# Designing an antibody Fv against a thioredoxin-like fold protein

The target is the thioredoxin-like fold domain-containing protein of Caldilinea aerophila.

Target sequence: MKQAAPLQLKVYVTPHCFNCDYAMEIAETVRRRYPHVAVQVIDLSDPQEPRPEIVFATPTYLLNGCVWSLGNPSQQQIEKTFGRVAEHSS

Starting Fv, numbered sequentially along each chain: VH: EVQLQQSGAELVKPGSSVKISCKTSGDDLTDAIINWVKQSHGKSLEWIGNILPDFGLARYNQKFKGKATLTVDKSSSTAYIQLNSLTSEDSAVYYCARLDEPNVIGEGFAKDYWGQGTTLTVSS VL: DIVMTQSPASLSASVGDTVTITCRASEFNSNSLTWYQQKQGGSPQLLVYAVDILADAVPSRFSGSGSGTQFSLKINRLQPEDFGTYYCQHWWKKQMAFGGGTKLEIK

The two are predicted to dock like this:
């Protein structure tokens, strides 16, 4: 385990989701820009990945198990949420 | 009810620019991808590009890079396409469209929404 | 870029017929193949998405199928309201392409 528990961002997608193409790019942007955030893209068509009850549409972004964004987030939301943690890391 | 309302027909001269609007009503334009499609008279549909409004990401068909620029004004829920250096080959009907996919828990169906189309005529 | 080749370019059929429209993608692998219907004077409307899933309010006489680079739209028991132009659309890796269209005329 690292010095502090990492923020966990789970991005739920399905394979035929038009909006999910952008979600994968956004997930990679967060992973690259904020390396202290554990970013995981979860494909709901995988039978080994049970759907949380609070996930009813895709893409849905959960931050530490809580709905953080229904649909793709804005750049401002990303910076507001992870920029403060990035300040501590940098 | 979601509706996409496009600006009216345009008659313009070669070499000019035009900006066509697509206003969303009945829902917020925050996370819906807006596609733009060209249809020349009697011809097939061509995808121009799309834009993700709140993130500001746009993607273009290579054929239309340099010709088309996609933008969004989030405060007015309006997407725009700007077409530059117009020629007669740009005369067409231009559509905006979005697709709502079924949710993962529901029994709902996919549904699309198209603007009514904007006729652009480029003539001298 | 992906090129979609759609055939036939036009088709005449009688009410009650079954027709099949095909679409071939120039590159293997698709995230989704979609079918649209455009009636004269109207905007396109979604018919089938994800190869074989019917859109809202689309009659069950429509069906999509296919995989890889080969896809089909089948219309059973053709009705007068089915005439118009049909387009396939393929999206893959952030790019979209439409087929050339099939004009369906009812005799």
């Amino acid at each position: 385990m690292k010095q502090a528990a990492p923020l966990q961002l789970k991005v739920y997608v399905t394979p035929h989701c038009f909006n999910c193409d952008y979600a994968m790019e956004i997930a990679e942007t967060v992973r690259r820009r904020y390396p202290h955030v554990a970013v995981q893209v979860i494909d709901l068509s995988d039978p080994q990945e049970p759907r949380p009850e609070i996930v009813f549409a895709t893409p849905t972004y959960l931050l530490n198990g809580c709905v953080w964004s229904l649909g793709n987030p804005s750049q401002q939301q990303i910076e507001k949420t992870f920029g403060r943690v990035a300040e501590h890391s940098s | 009810e979601v509706q996409l309302q496009q600006s009216g027909a345009e008659l313009v001269k070669p070499g000019s620019s035009v900006k066509i609007s697509c206003k969303t009503s009945g829902d917020d334009l925050t996370d819906a991808i807006i596609n733009w499609v060209k249809q020349s008279h009697g011809k097939s549909l061509e995808w121009i590009g799309n834009i993700l409004p709140d993130f500001g990401l746009a993607r273009y068909n290579q054929k239309f890079k340099g010709k088309a620029t996609l933008t969004v004004d989030k405060s007015s829920s309006t997407a725009y396409i700007q077409l530059n250096s117009l020629t007669s080959e740009d005369s067409a009907v231009y559509y905006c469209a979005r697709l709502d996919e079924p949710n993962v828990i529901g029994e709902g169906f996919a549904k699309d929404y198209w603007g009514q189309g904007t006729t652009l005529t480029v003539s001298s | 870029d992906i090129v979609m080749t759609q055939s036939p370019a036009s088709l005449s059929a009688s009410v009650g017929d079954t027709v099949t429209i095909t679409c071939r993608a120039s590159e293997f692998n698709s995230n989704s193949l979609t079918w649209y219907q455009q009636k004269q004077g109207g905007s396109p409307q979604l018919l089938v998405y994800a190869v074989d899933i019917l859109a809202d309010a689309v009659p069950s006489r429509f069906s999509g199928s296919g995989s890889g680079t080969q896809f089909s739209l089948k219309i059973n028991r053709l009705q007068p309201e089915d005439f118009g132009t049909y387009y396939c659309q393929h999206w893959w890796k952030k790019q979209m392409a439409f087929g050339g269209g099939t004009k369906l005329e009812i005799k």

All structures and binding effects here are predictions from computer-built interfaces, not measurements.

## CDR-L3 and the CDR-H3 loop

Q: Rank heavy-chain P102I with light-chain W91Y against the starting design: which is predicted to bind more strongly?

A: The variant appears stronger and becomes the working design. Light-chain Y91, in CDR-L3, keeps tryptophan's contacts with target H16, C17, F18 and D21, and adds a hydrogen bond to D21. Light-chain W92 also reaches target H16. In CDR-H3, position 102 makes no steady contact before or after, while N103 gains a backbone bond to target T58 and E101 leaves target C17 and F18. A hydroxyl suits aspartate, but neither edit is tested alone.

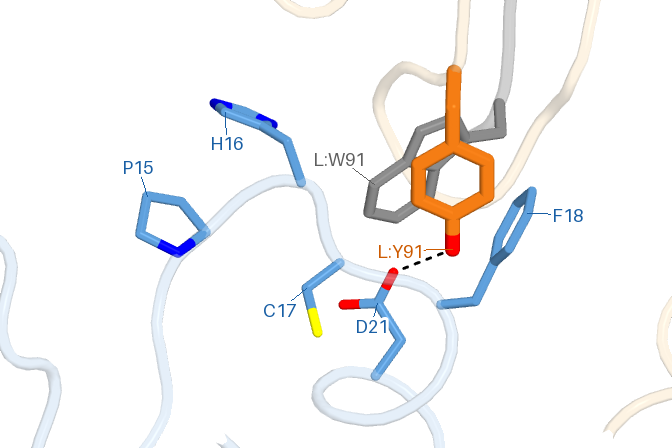
Light-chain W91Y beside target H16, C17, F18 and D21, with the old side chain gray, the new one orange and the target blue. These views use one predicted model apiece and draw its polar contacts as dashes; the text goes by what most predictions agree on, which may be fewer bonds.

## CDR-H2 and CDR-H3 along the target's helices and loops

Q: Might heavy-chain L57N with V104P be expected to bind more poorly?

A: Yes, poorer binding is expected. In CDR-H2, L57 lies against target Y22 and bonds to it through the backbone. Asparagine trades both for a hydrogen bond to target E25, and heavy-chain D54 loses its backbone bond to target Q75. Position 104 only grazes target F56 and A57 either way, so leaving Y22 is the likelier cost.

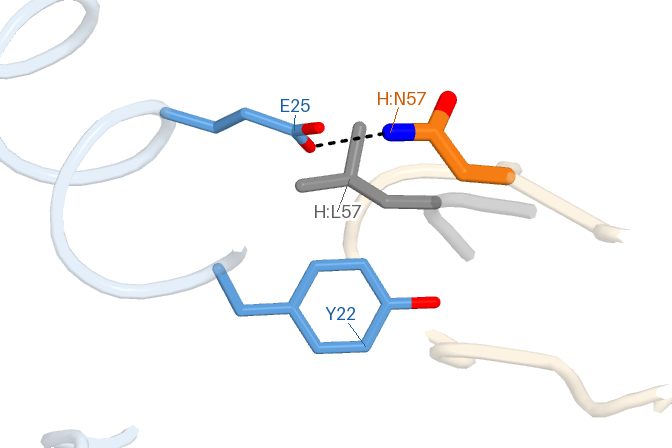
Heavy-chain L57N with target Y22 and E25.

Q: Does heavy-chain F55L with I105F compromise predicted binding?

A: Yes, it does. In CDR-H2, leucine keeps target I26 and Q75 but gives up S74 and I78. In CDR-H3, F105 still meets target L44, R51 and F56 but lacks isoleucine's backbone bond to F56. Heavy-chain N103 and D54 lose their backbone bonds too, suggesting that the bulkier ring may shift the loop.

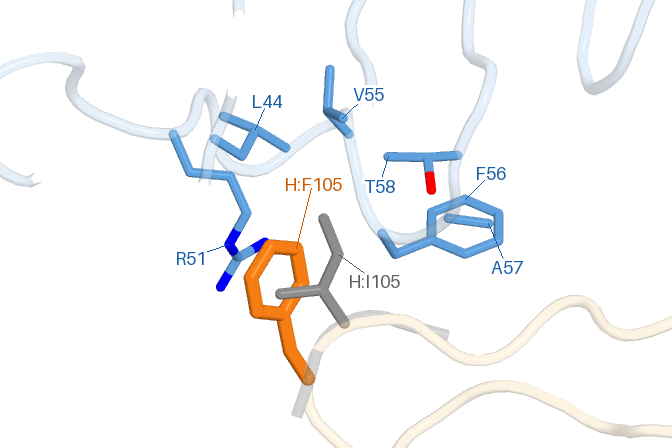
Heavy-chain I105F among target L44, R51 and F56.

Q: How are heavy-chain F55L and V104I expected to affect recognition of the target?

A: Predicted recognition suffers. Leucine again falls short of target S74 and I78, while I104 adds bulk without gaining contact. The backbone bonds of heavy-chain D54 and N103 disappear, as does light-chain W92's contact with target H16. Either edit could be responsible.

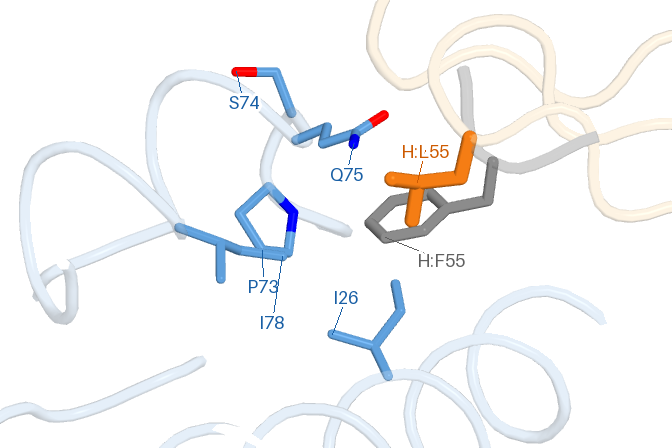
Heavy-chain F55L near target I26, S74, Q75 and I78.

Q: Which is predicted to bind more strongly, heavy-chain N50V with E101T or the working design?

A: The working design, by a wide margin. In CDR-H2, N50 hydrogen-bonds to target Y22, which valine's side chain cannot do, while E101 only brushes target N19. Losing that bond is a plausible cause, but the variant cannot be placed reliably on the target, so its contacts are unknown.

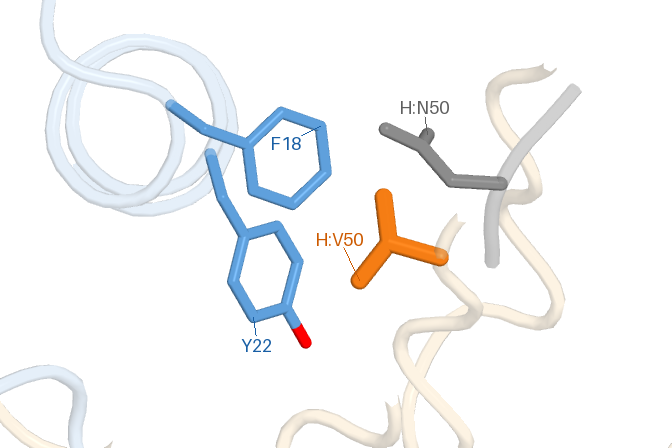
Heavy-chain N50V with target F18 and Y22.

Q: Might heavy-chain L52A be expected to weaken binding?

A: Yes, weaker binding is expected. This CDR-H2 position still touches target Y22, but a methyl group probably covers the ring less well than leucine. Heavy-chain D54 also loses its backbone bond to target Q75.

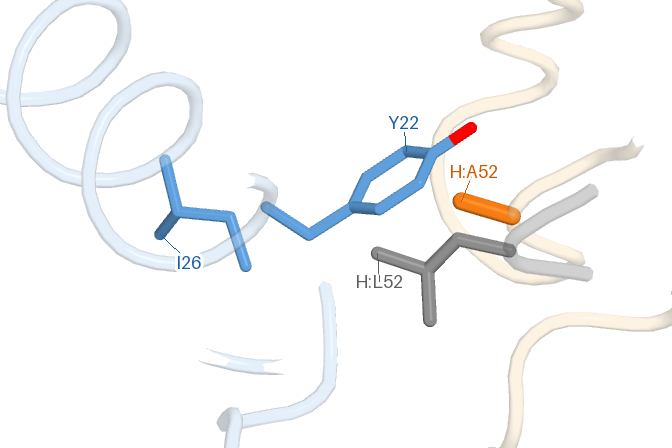
Heavy-chain L52A with target Y22 and I26.

Q: Does heavy-chain V104L compromise modelled binding?

A: No, it roughly matches the working design, which keeps valine. Leucine rests against target F56, where valine only skims F56 and A57. The extra contact brings no evident benefit.

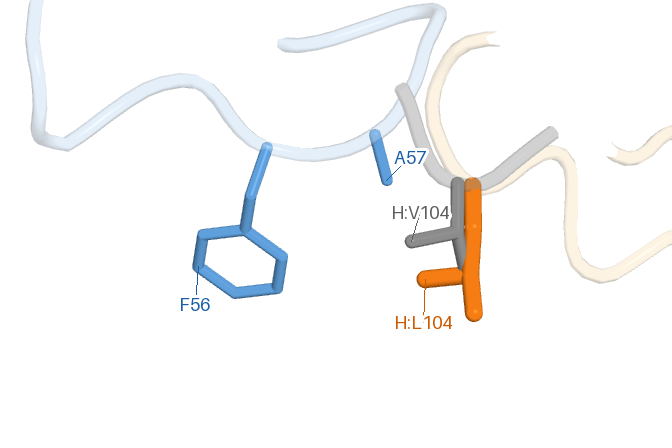
Heavy-chain V104L beside target F56 and A57.

Q: What are heavy-chain V104T and I105P predicted to do to recognition?

A: Recognition suffers. T104 stays at the fringe of the interface. P105 touches target F56 and A57 but loses L44, R51 and the backbone bond to F56. Proline has no backbone NH to donate and restricts the loop's shape, which may explain the loss.

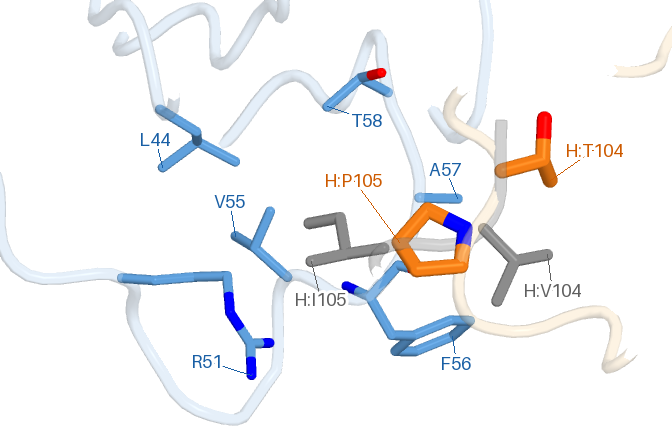
Heavy-chain I105P and V104T near target L44, R51, F56 and A57.

Q: Rank heavy-chain G108P against the working design: which should bind more strongly?

A: The variant appears stronger, and P108 is carried forward. Neither residue makes steady contact with the target, so contacts do not explain this. Replacing flexible glycine with proline may hold CDR-H3 in a useful shape.

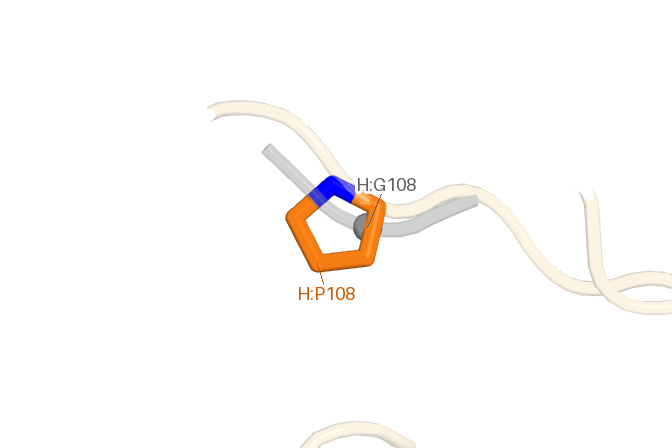
Heavy-chain G108P, with no target residue close enough to draw.

## Around target Y22, Q75 and H16

Q: Might heavy-chain L57R be expected to bind more poorly?

A: Yes, much poorer binding is expected. Arginine forms a salt bridge with target E25 but abandons Y22. Heavy-chain N50 and D54 lose backbone bonds to target Y22 and Q75, and heavy-chain F55 leaves target S74. As with asparagine, reaching E25 seems a poor exchange for leucine's nonpolar fit against the ring.

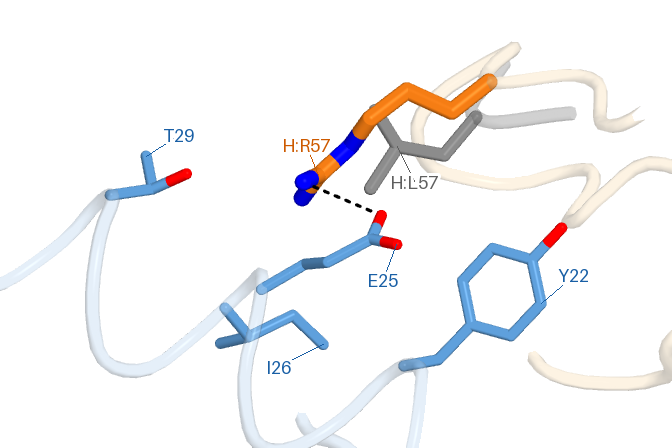
Heavy-chain L57R with target Y22, E25, I26 and T29.

Q: Does heavy-chain F55L with light-chain W92Y compromise predicted binding?

A: No, it about matches the working design, and neither edit is kept. Light-chain Y92 meets target H16 as tryptophan does. Heavy-chain L55 again loses target S74 and I78, and D54 loses its bond to target Q75. Those losses may be tolerable, or tyrosine may offset them.

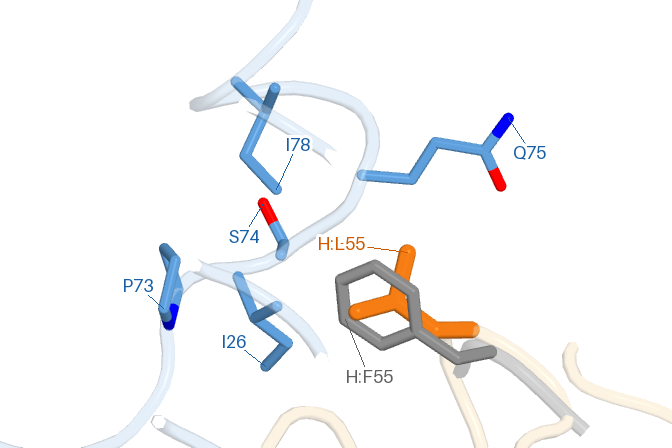
Heavy-chain F55L near target I26, S74, Q75 and I78.

Q: How should heavy-chain N50A with A58V affect recognition?

A: Predicted recognition suffers. A50 picks up target F18 and keeps a backbone bond to Y22, but loses asparagine's side-chain bond. V58 loses alanine's faint contact with target Y22, and its neighbours L57 and R59 lose their backbone bonds to that residue. Together, the edits appear to loosen CDR-H2's hold on the tyrosine.

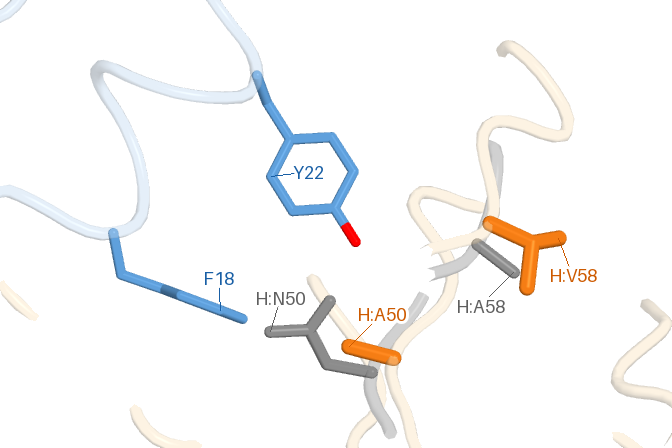
Heavy-chain N50A and A58V with target F18 and Y22.

Q: Which is predicted to bind more strongly, heavy-chain F55M with A58T or the working design?

A: The variant appears stronger, and both edits are kept. Methionine gives up target S74 but holds I26, Q75 and, unlike leucine, I78. Its long, flexible chain may suit these helical residues, although credit is uncertain. Heavy-chain T58 only grazes target Y22, as alanine does, and heavy-chain D54 loses its hold on target Q75.

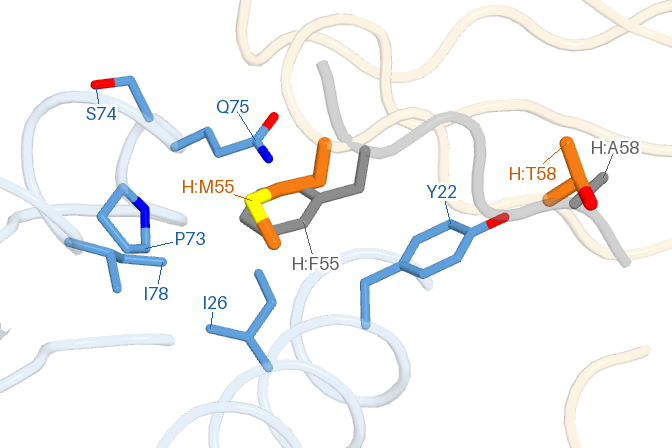
Heavy-chain F55M and A58T with target Y22, I26, Q75 and I78.

## CDR-H3 and the residues beside the interface

Q: Might heavy-chain M55F with N103I be expected to bind more poorly?

A: Yes, poorer binding is expected. Phenylalanine regains target S74, and heavy-chain D54 regains its bond to target Q75. Heavy-chain I103 makes a backbone bond to target T58, where asparagine now makes only glancing contacts. These gains leave the decline unexplained.

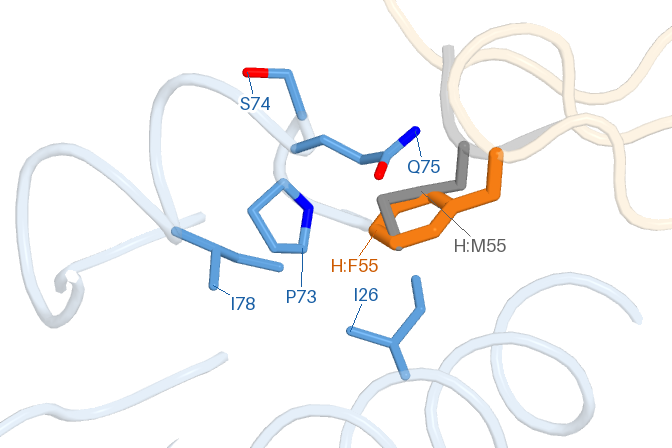
Heavy-chain M55F near target I26, S74, Q75 and I78.

Q: Does heavy-chain L99V compromise modelled binding?

A: Yes, it does, although neither residue steadily touches the target in this design. Contacts offer no explanation, but leucine may support the base of CDR-H3 better than the shorter valine.

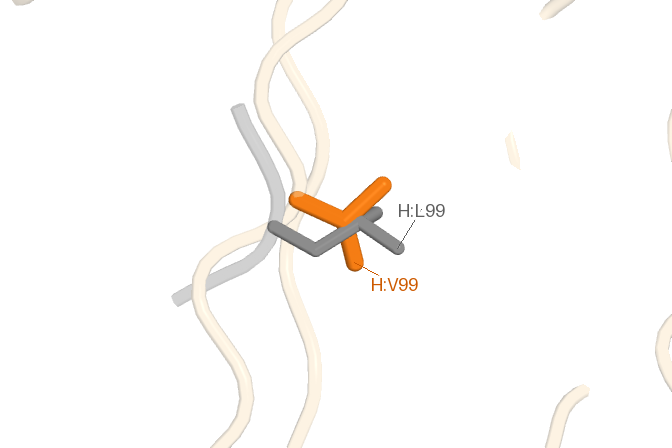
Heavy-chain L99V, with no target residue close enough to draw.

Q: How are heavy-chain P53F and N103I predicted to affect recognition?

A: Recognition improves, and both edits are kept. Replacing asparagine's glancing contacts, I103 rests against target T14 and bonds to target T58 through the backbone. Position 53 in CDR-H2 makes no steady contact either way, yet in CDR-H1, T30 gains target P73 and D31 gains target N19. F53 may reposition that neighbouring loop. Since N103I also appears in a poorer variant, its own contribution is uncertain.

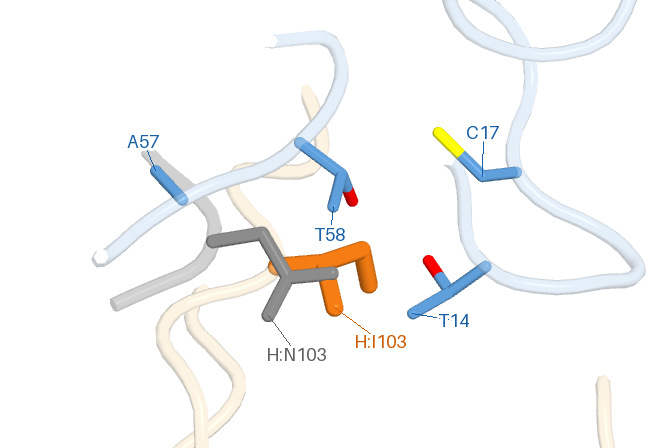
Heavy-chain N103I with target T14, C17, A57 and T58.

## What the target wants from a binder

The best design carries heavy-chain P53F, F55M, A58T, P102I, N103I and G108P, plus light-chain W91Y. It is predicted to bind far better than the start, with a confidently modelled interface.

Final sequence: VH: EVQLQQSGAELVKPGSSVKISCKTSGDDLTDAIINWVKQSHGKSLEWIGNILFDMGLTRYNQKFKGKATLTVDKSSSTAYIQLNSLTSEDSAVYYCARLDEIIVIGEPFAKDYWGQGTTLTVSS VL: DIVMTQSPASLSASVGDTVTITCRASEFNSNSLTWYQQKQGGSPQLLVYAVDILADAVPSRFSGSGSGTQFSLKINRLQPEDFGTYYCQHYWKKQMAFGGGTKLEIK

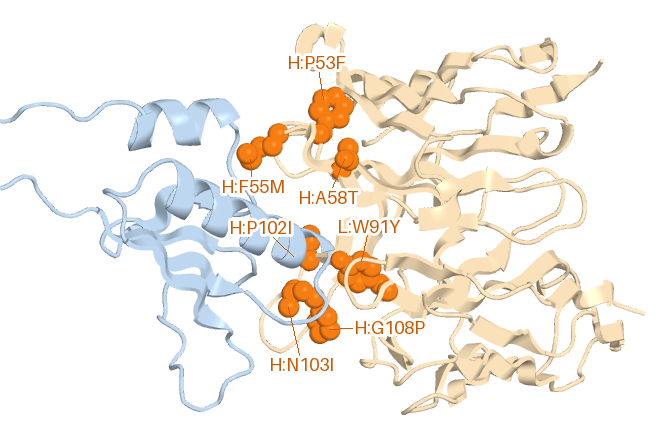
The final complex, with the target pale blue, the binder pale orange and side chains that differ from the start as orange spheres.

The predictions favor surrounding target Y22, with heavy-chain N50 as a hydrogen-bond partner and leucines at 52 and 57 as nonpolar cover. Heavy-chain R59 supplies the salt bridge to target E25, and methionine at heavy-chain 55 spans target I26, Q75 and I78.

Along the target's loops, the favored design pairs the backbones of heavy-chain I103 and I105 with target T58 and F56, while polar heavy-chain D31 bonds to target N19 and N72. Light-chain aromatics at 91 and 92 cover target H16, with Y91 also meeting F18 and bonding to D21. Away from the contacts, heavy-chain L99 and P108 are preferred.

The predictions argue against shrinking heavy-chain L52 or turning position 57 toward target E25. Less certainly, because these edits come in pairs, they disfavor a nonpolar residue at heavy-chain 50 and proline or phenylalanine at 105. Extra contacts alone do not ensure better predicted binding.